Nanobody variants against an Smr domain-containing protein

The target is an Smr domain-containing protein from Dielma fastidiosa.

Target sequence: MRKTIDLHGCLTSQAKAYLLKTLDSCPSSVSELVVIHGSNHGDKLAQLVRKQIKHPRISKIFLTMNPGETILELKAVKTGIKK

Starting nanobody, numbered sequentially along the chain: QVQLQESGGGLVQAGGSLRLSCAASERLDSFSIVGWFRQGPGKEREFAAAINWFFGRTYYADSVKGRFTISRDNDKNTVYLQMNSLKPDDTAVYYCAASLDDILRRFERGEGDDYWGQGTQVTVSS

All structures and binding effects described here are computed predictions, with no laboratory measurement behind them.

What does F54L, in the nanobody's CDR2, do to the starting design?

Result: The variant is predicted to bind much worse. In the parent sequence, the best design so far, F54 rests against target A17, Y18 and K21, on the face of a helix. Leucine is still hydrophobic but lacks the broad ring, and may fit this surface less well. The modelled complex is too uncertain to show what it touches.

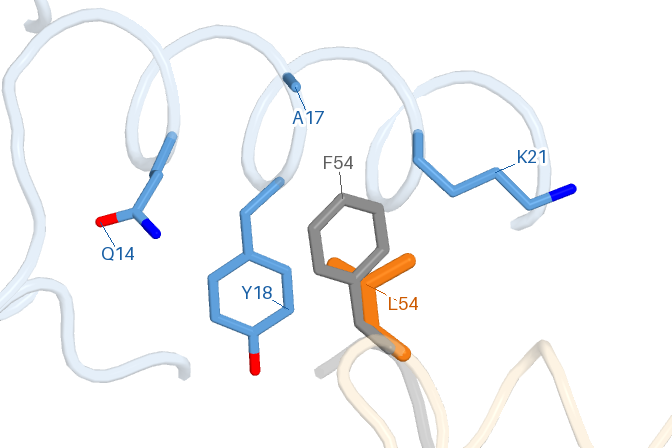
F54L overlaid on the parent's pose near target A17, Y18 and K21, with the old side chain gray, the new one orange and target residues blue. Dashes in these pictures mark polar contacts in a single prediction; the discussion ignores those that don't recur across predictions.

What if the same edit comes with two in CDR3, as F54L/D101S/L104I?

Result: Predicted binding is again greatly reduced, and no reliable pose emerges. The parent's D101 hydrogen-bonds to target T4, including its backbone, and the shorter serine may not reach as far. Binder L104 has no consistent contact to lose. F54L causes a large drop alone, so little can be learned about the other edits.

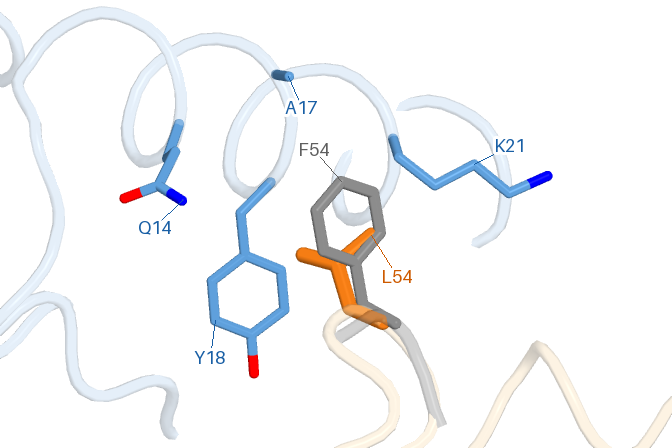
F54L from this variant, overlaid on the parent's pose near target A17, Y18 and K21.

How does the neighboring CDR2 position respond to F55P?

Result: This is expected to be a far weaker binder. The parent's F55 lies against target C10, in a loop, and Y18. Proline has little reach and restricts the backbone, either of which could explain why the variant has no well-defined placement.

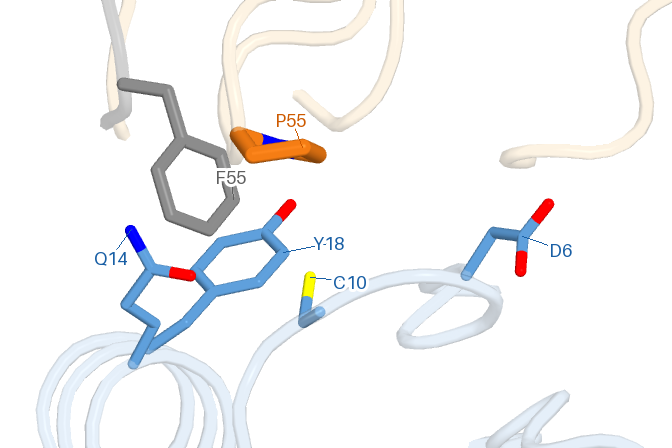
F55P with target C10, Q14 and Y18.

What comes of F55R/D101L/Y115M?

Result: The variant underperforms in silico, with an uncertain pose. Arginine puts a charge where binder F55 meets target C10 and Y18, and leucine cannot make the side-chain hydrogen bonding that D101 offers target T4. Binder Y115, in CDR3, only grazes target M1. No single edit can be blamed.

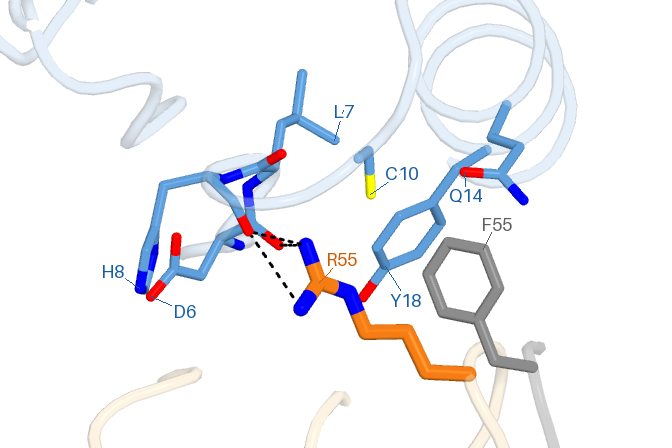
F55R with target D6, C10, Q14 and Y18.

What happens with F55A?

Result: Predicted binding falls sharply, and the nanobody cannot be placed with confidence. Alanine removes the ring without proline's backbone restriction. This suggests that position 55 needs enough side chain to cover target C10 and Y18.

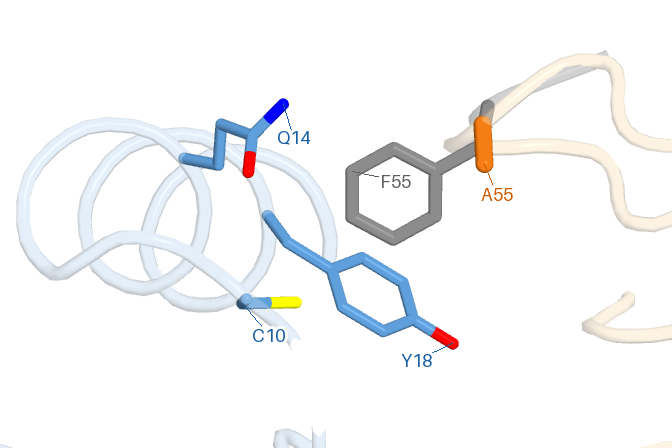
F55A overlaid on the parent's pose near target C10, Q14 and Y18.

How does a larger ring fare, in F54W?

Result: It is predicted to bind far worse, with no dependable pose. Tryptophan may be too bulky for the place binder F54 occupies against target A17, Y18 and K21. Since leucine also does poorly, shape seems to matter here beyond hydrophobicity.

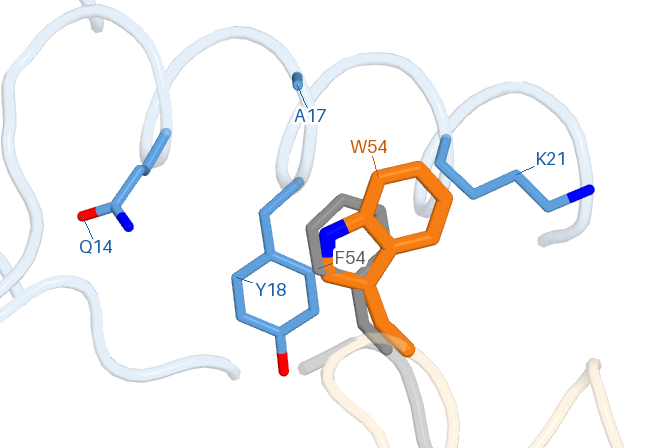
F54W with target A17, Y18 and K21.

What is the effect of L100I/D101V/Y115L, all in CDR3?

Result: The variant underperforms by a wide margin in silico, and its contacts cannot be read reliably. The parent's L100 and D101 lie along the target's N-terminal strand, L100 against M1 and K3, and D101 against T4. Isoleucine changes the packing shape, valine gives up a polar side chain, and Y115L alters a marginal contact with target M1. Their effects cannot be separated.

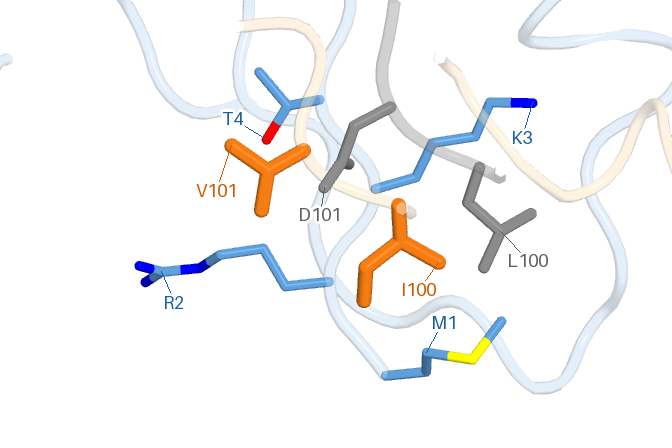
L100I and D101V with target M1, R2, K3 and T4.

What about S32A/F54M/D102E, with one edit in each CDR?

Result: A weaker binder is expected, again without a trustworthy pose. The parent's D102 pairs backbone to backbone with target T4, rests on I5 and D6, and hydrogen-bonds to the D6 backbone and Y18. Glutamate's extra length could upset that arrangement. However, the variant also loses the hydroxyl of binder S32, which sits lightly against the same strand, and the ring of F54, so the cause remains open.

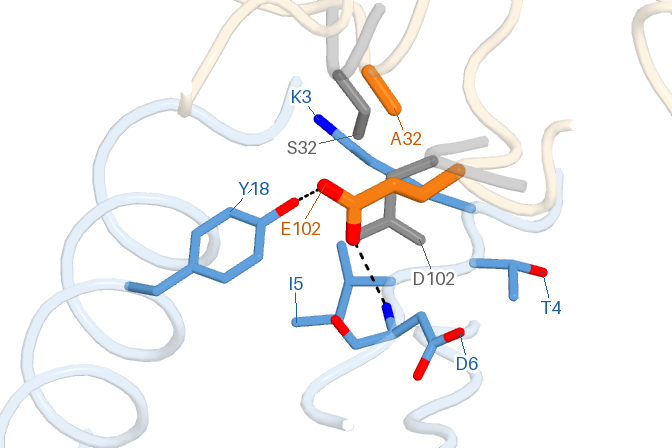
D102E and S32A with target K3, T4, I5, D6 and Y18.

What does D101H do in CDR3?

Result: Predicted binding is greatly improved. Histidine gives up aspartate's hydrogen bond to the target T4 backbone, but still hydrogen-bonds to and leans on T4, and adds packing against target R2. Elsewhere, binder S32 and L100 both gain hydrogen bonds to the T4 backbone, L100 through its own backbone. A compact polar ring seems to let the nanobody settle more closely along the strand's edge. D101H becomes part of the parent sequence.

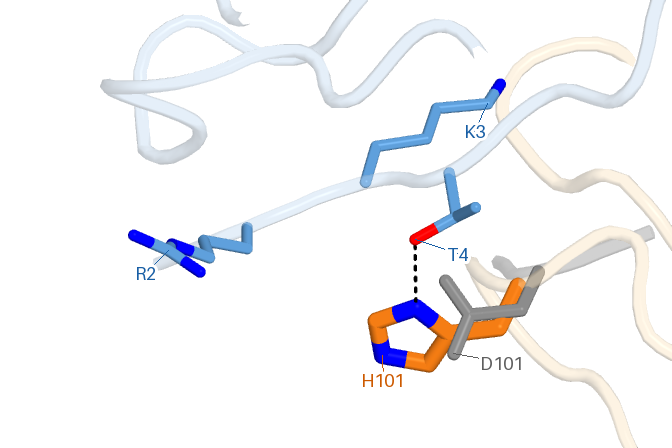
D101H with target R2, K3 and T4.

Does the CDR3 charge reversal E111K make a difference?

Result: Predicted binding is essentially unchanged. Neither glutamate nor lysine makes a lasting contact with the target, which probably explains the indifference to charge. The parent keeps E111.

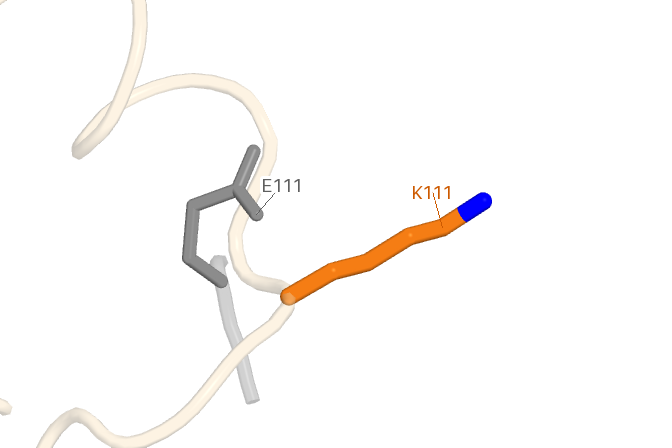
E111K, with no target residue near enough to be drawn.

How does H101Y compare with the parent sequence?

Result: It is expected to be a much weaker binder. Tyrosine still touches target T4 but loses histidine's hydrogen bond to it and the packing against R2. In CDR1, binder D29 also loses its backbone hydrogen bond with target S25. A ring alone appears insufficient, perhaps because tyrosine's polar group sits too far out.

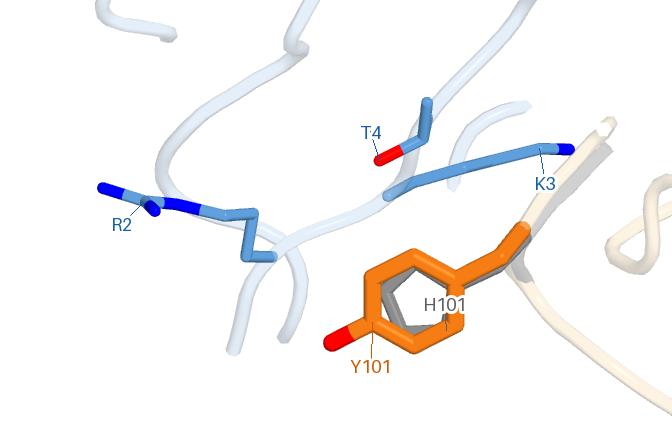
H101Y with target R2, K3 and T4.

What follows from S32N in CDR1?

Result: The variant is predicted to bind much worse. Asparagine hydrogen-bonds to target K3 and Y18, but drops serine's bond to the T4 backbone. The new bonds apparently do not compensate, and the larger side chain may crowd the space between strand and helix.

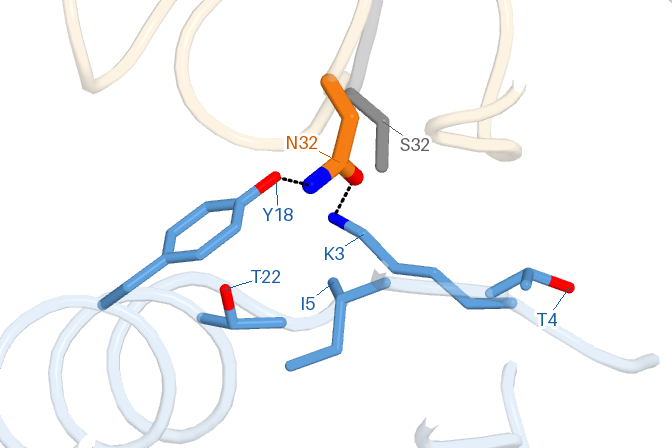
S32N with target K3, T4, I5, Y18 and T22.

What does L100T do beside the target's strand?

Result: Predicted binding is strongly reduced, and the pose becomes uncertain. The parent's L100 rests on target M1 and K3 while its backbone bonds to T4. Threonine is shorter and more polar, so it probably covers the nonpolar parts of those side chains poorly.

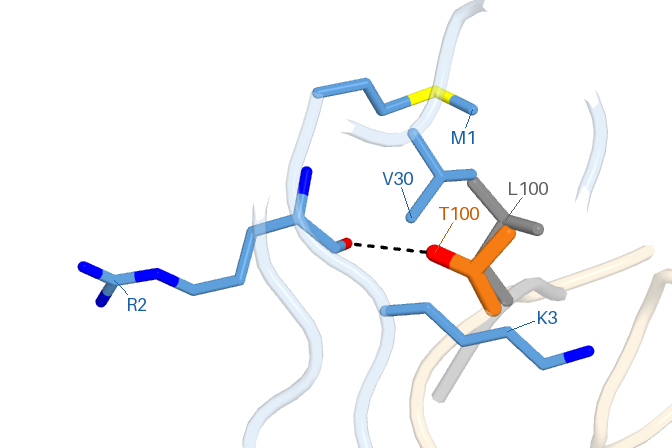
L100T with target M1, R2, K3 and V30.

And what about L100W at the same position?

Result: This variant underperforms the parent in silico. Tryptophan keeps the contacts with target M1, K3 and T4 and also reaches P27, but binder D29 loses its backbone hydrogen bond with target S25. The added bulk may shift the nearby CDR1, costing more than the extra packing returns.

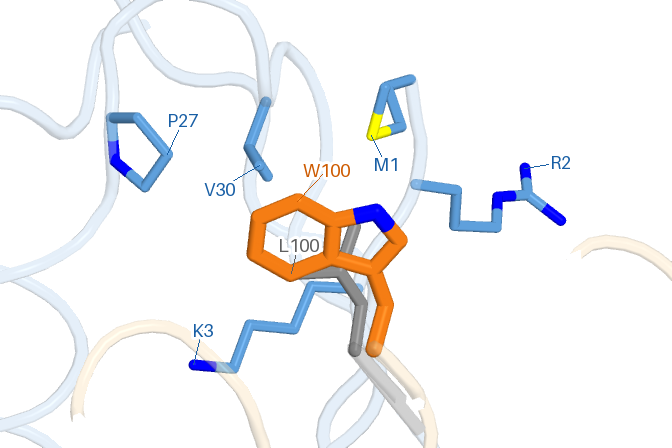
L100W with target M1, K3, P27 and V30.

How is F31D received in CDR1?

Result: A far weaker binder is expected, with no convincing pose. Binder F31 only brushes target K3, so direct contacts do not explain the size of the loss. A hydrophobic residue here may support the loop's shape in a way that aspartate cannot.

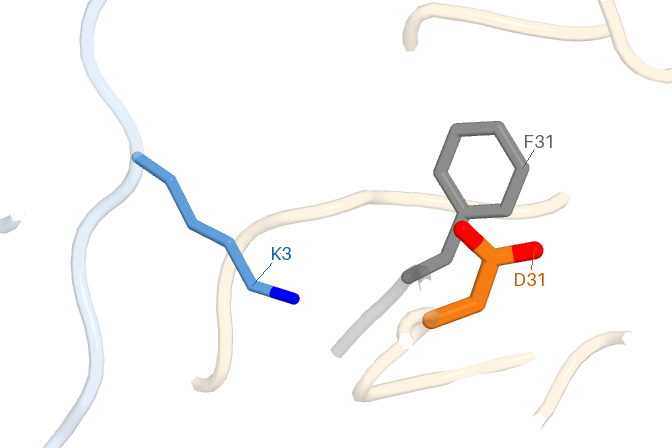
F31D with target K3.

What happens when S30G/F55L/E108R are made together?

Result: The variant is predicted to bind better. In CDR1, G30 keeps the backbone hydrogen bond with target K3 but loses serine's contact with P27. L55 retains packing against target C10 and Y18 and adds Q14, so an aromatic ring is not essential there. Position 108, in CDR3, has no regular contact before or after. The gain cannot be assigned to one edit, and all three pass into the parent sequence.

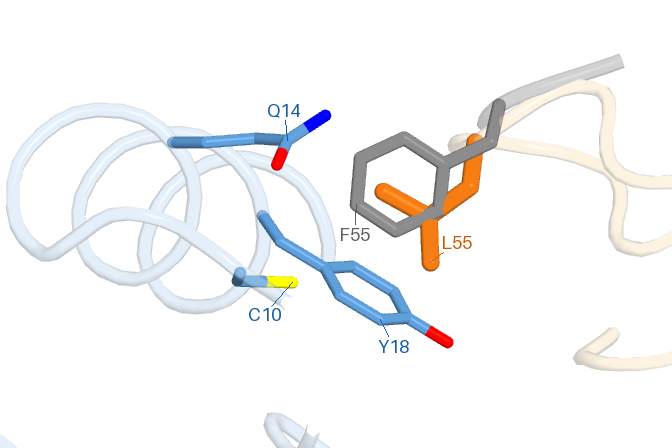
F55L with target C10, Q14 and Y18.

What does F54I do in this parent sequence?

Result: Predicted binding is improved. Isoleucine stays against target Y18 and K21 and trades A17 for T22. Binder D29 gains packing on target S25, while H101 stops packing on target R2 and D102 on target D6. Isoleucine branches closer to the backbone than leucine, which may suit this helix face. The poor F54L result came from an earlier parent, however, so the surrounding edits could also matter. F54I is carried forward.

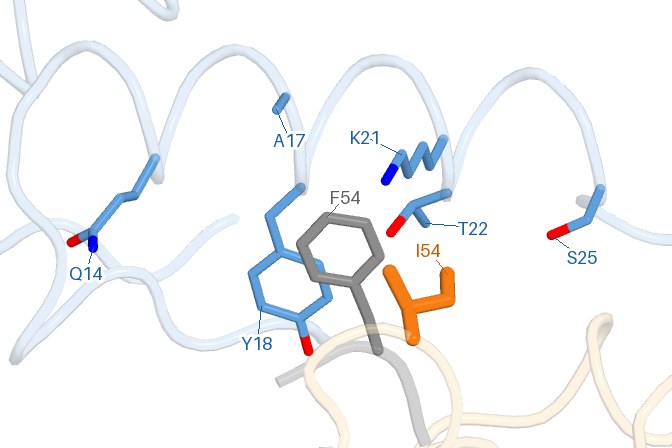
F54I with target A17, Y18, K21, T22 and S25.

How does F31W/R57N/L100M fare?

Result: It is predicted to bind worse. In CDR2, asparagine loses the hydrogen bond that the long R57 makes to the backbone of target G9. M100 keeps leucine's contacts with target K3 and T4 and adds V30, while W31, like phenylalanine, only skims K3. The lost G9 bond is a plausible cause, but no variant isolates it.

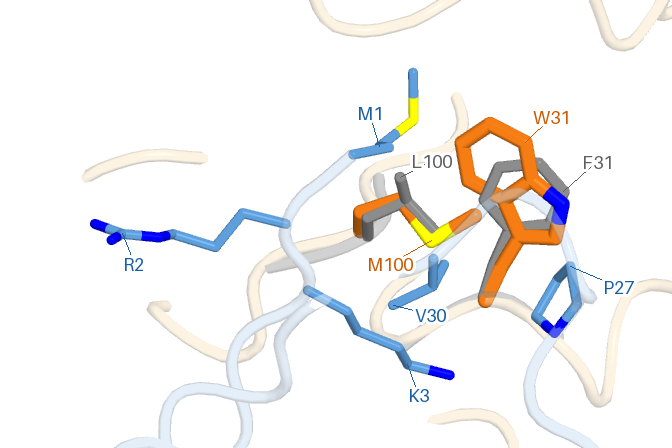
L100M and F31W with target M1, K3, P27 and V30.

What is the outcome of F31L?

Result: Predicted binding stays about the same. L31 forms a backbone hydrogen bond with target K3, where phenylalanine made only a glancing contact, but this brings no clear benefit. Set beside F31D, it suggests that hydrophobic character matters more here than a ring. The parent keeps F31.

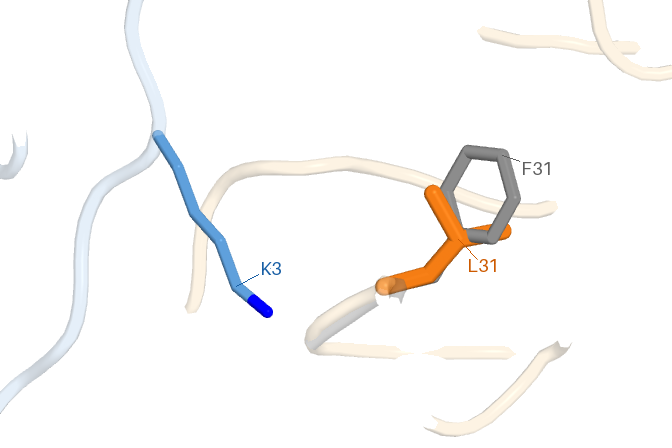
F31L with target K3.

The best design overall carries S30G/F54I/F55L/D101H/E108R. It has a confidently modelled interface and is predicted to bind far better than the starting nanobody.

Final sequence: QVQLQESGGGLVQAGGSLRLSCAASERLDGFSIVGWFRQGPGKEREFAAAINWILGRTYYADSVKGRFTISRDNDKNTVYLQMNSLKPDDTAVYYCAASLHDILRRFRRGEGDDYWGQGTQVTVSS

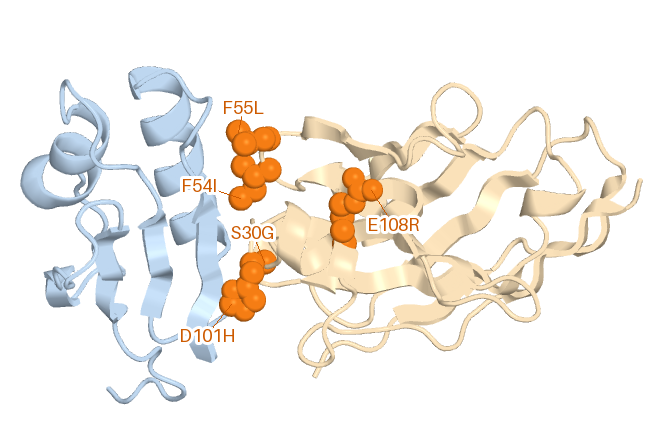
The whole final complex, with the target pale blue, the nanobody pale orange and the side chains that differ from the start as orange spheres.

The predictions favor a binder that hydrogen-bonds along the target's N-terminal strand, centered on T4. The backbones of binder L100 and D102 pair with T4, S32 bonds to its backbone, and I103 rests against it. Position 101 does best with histidine's compact polar ring, position 100 with a medium-sized hydrophobic leucine against target K3, and position 32 with a small serine. Binder D102 also links the target's D6 backbone and Y18, although it is never edited alone.

On the helix, the predictions favor closely fitting hydrophobic side chains, with binder I54 against target Y18, K21 and T22, and L55 against Y18. Polar contacts complete the interface: binder N52 with target Y18, R57 with G9, and the backbones of D29 and G30 with S25 and K3, respectively.

The single edits to avoid, all predicted to weaken binding in the parents where they are tried, are leucine or tryptophan at 54, alanine or proline at 55, threonine or tryptophan at 100, tyrosine at 101, asparagine at 32 and aspartate at 31. Added contacts do not ensure a predicted gain, and seem to help only when the existing hydrogen bonds to strand and helix are largely preserved.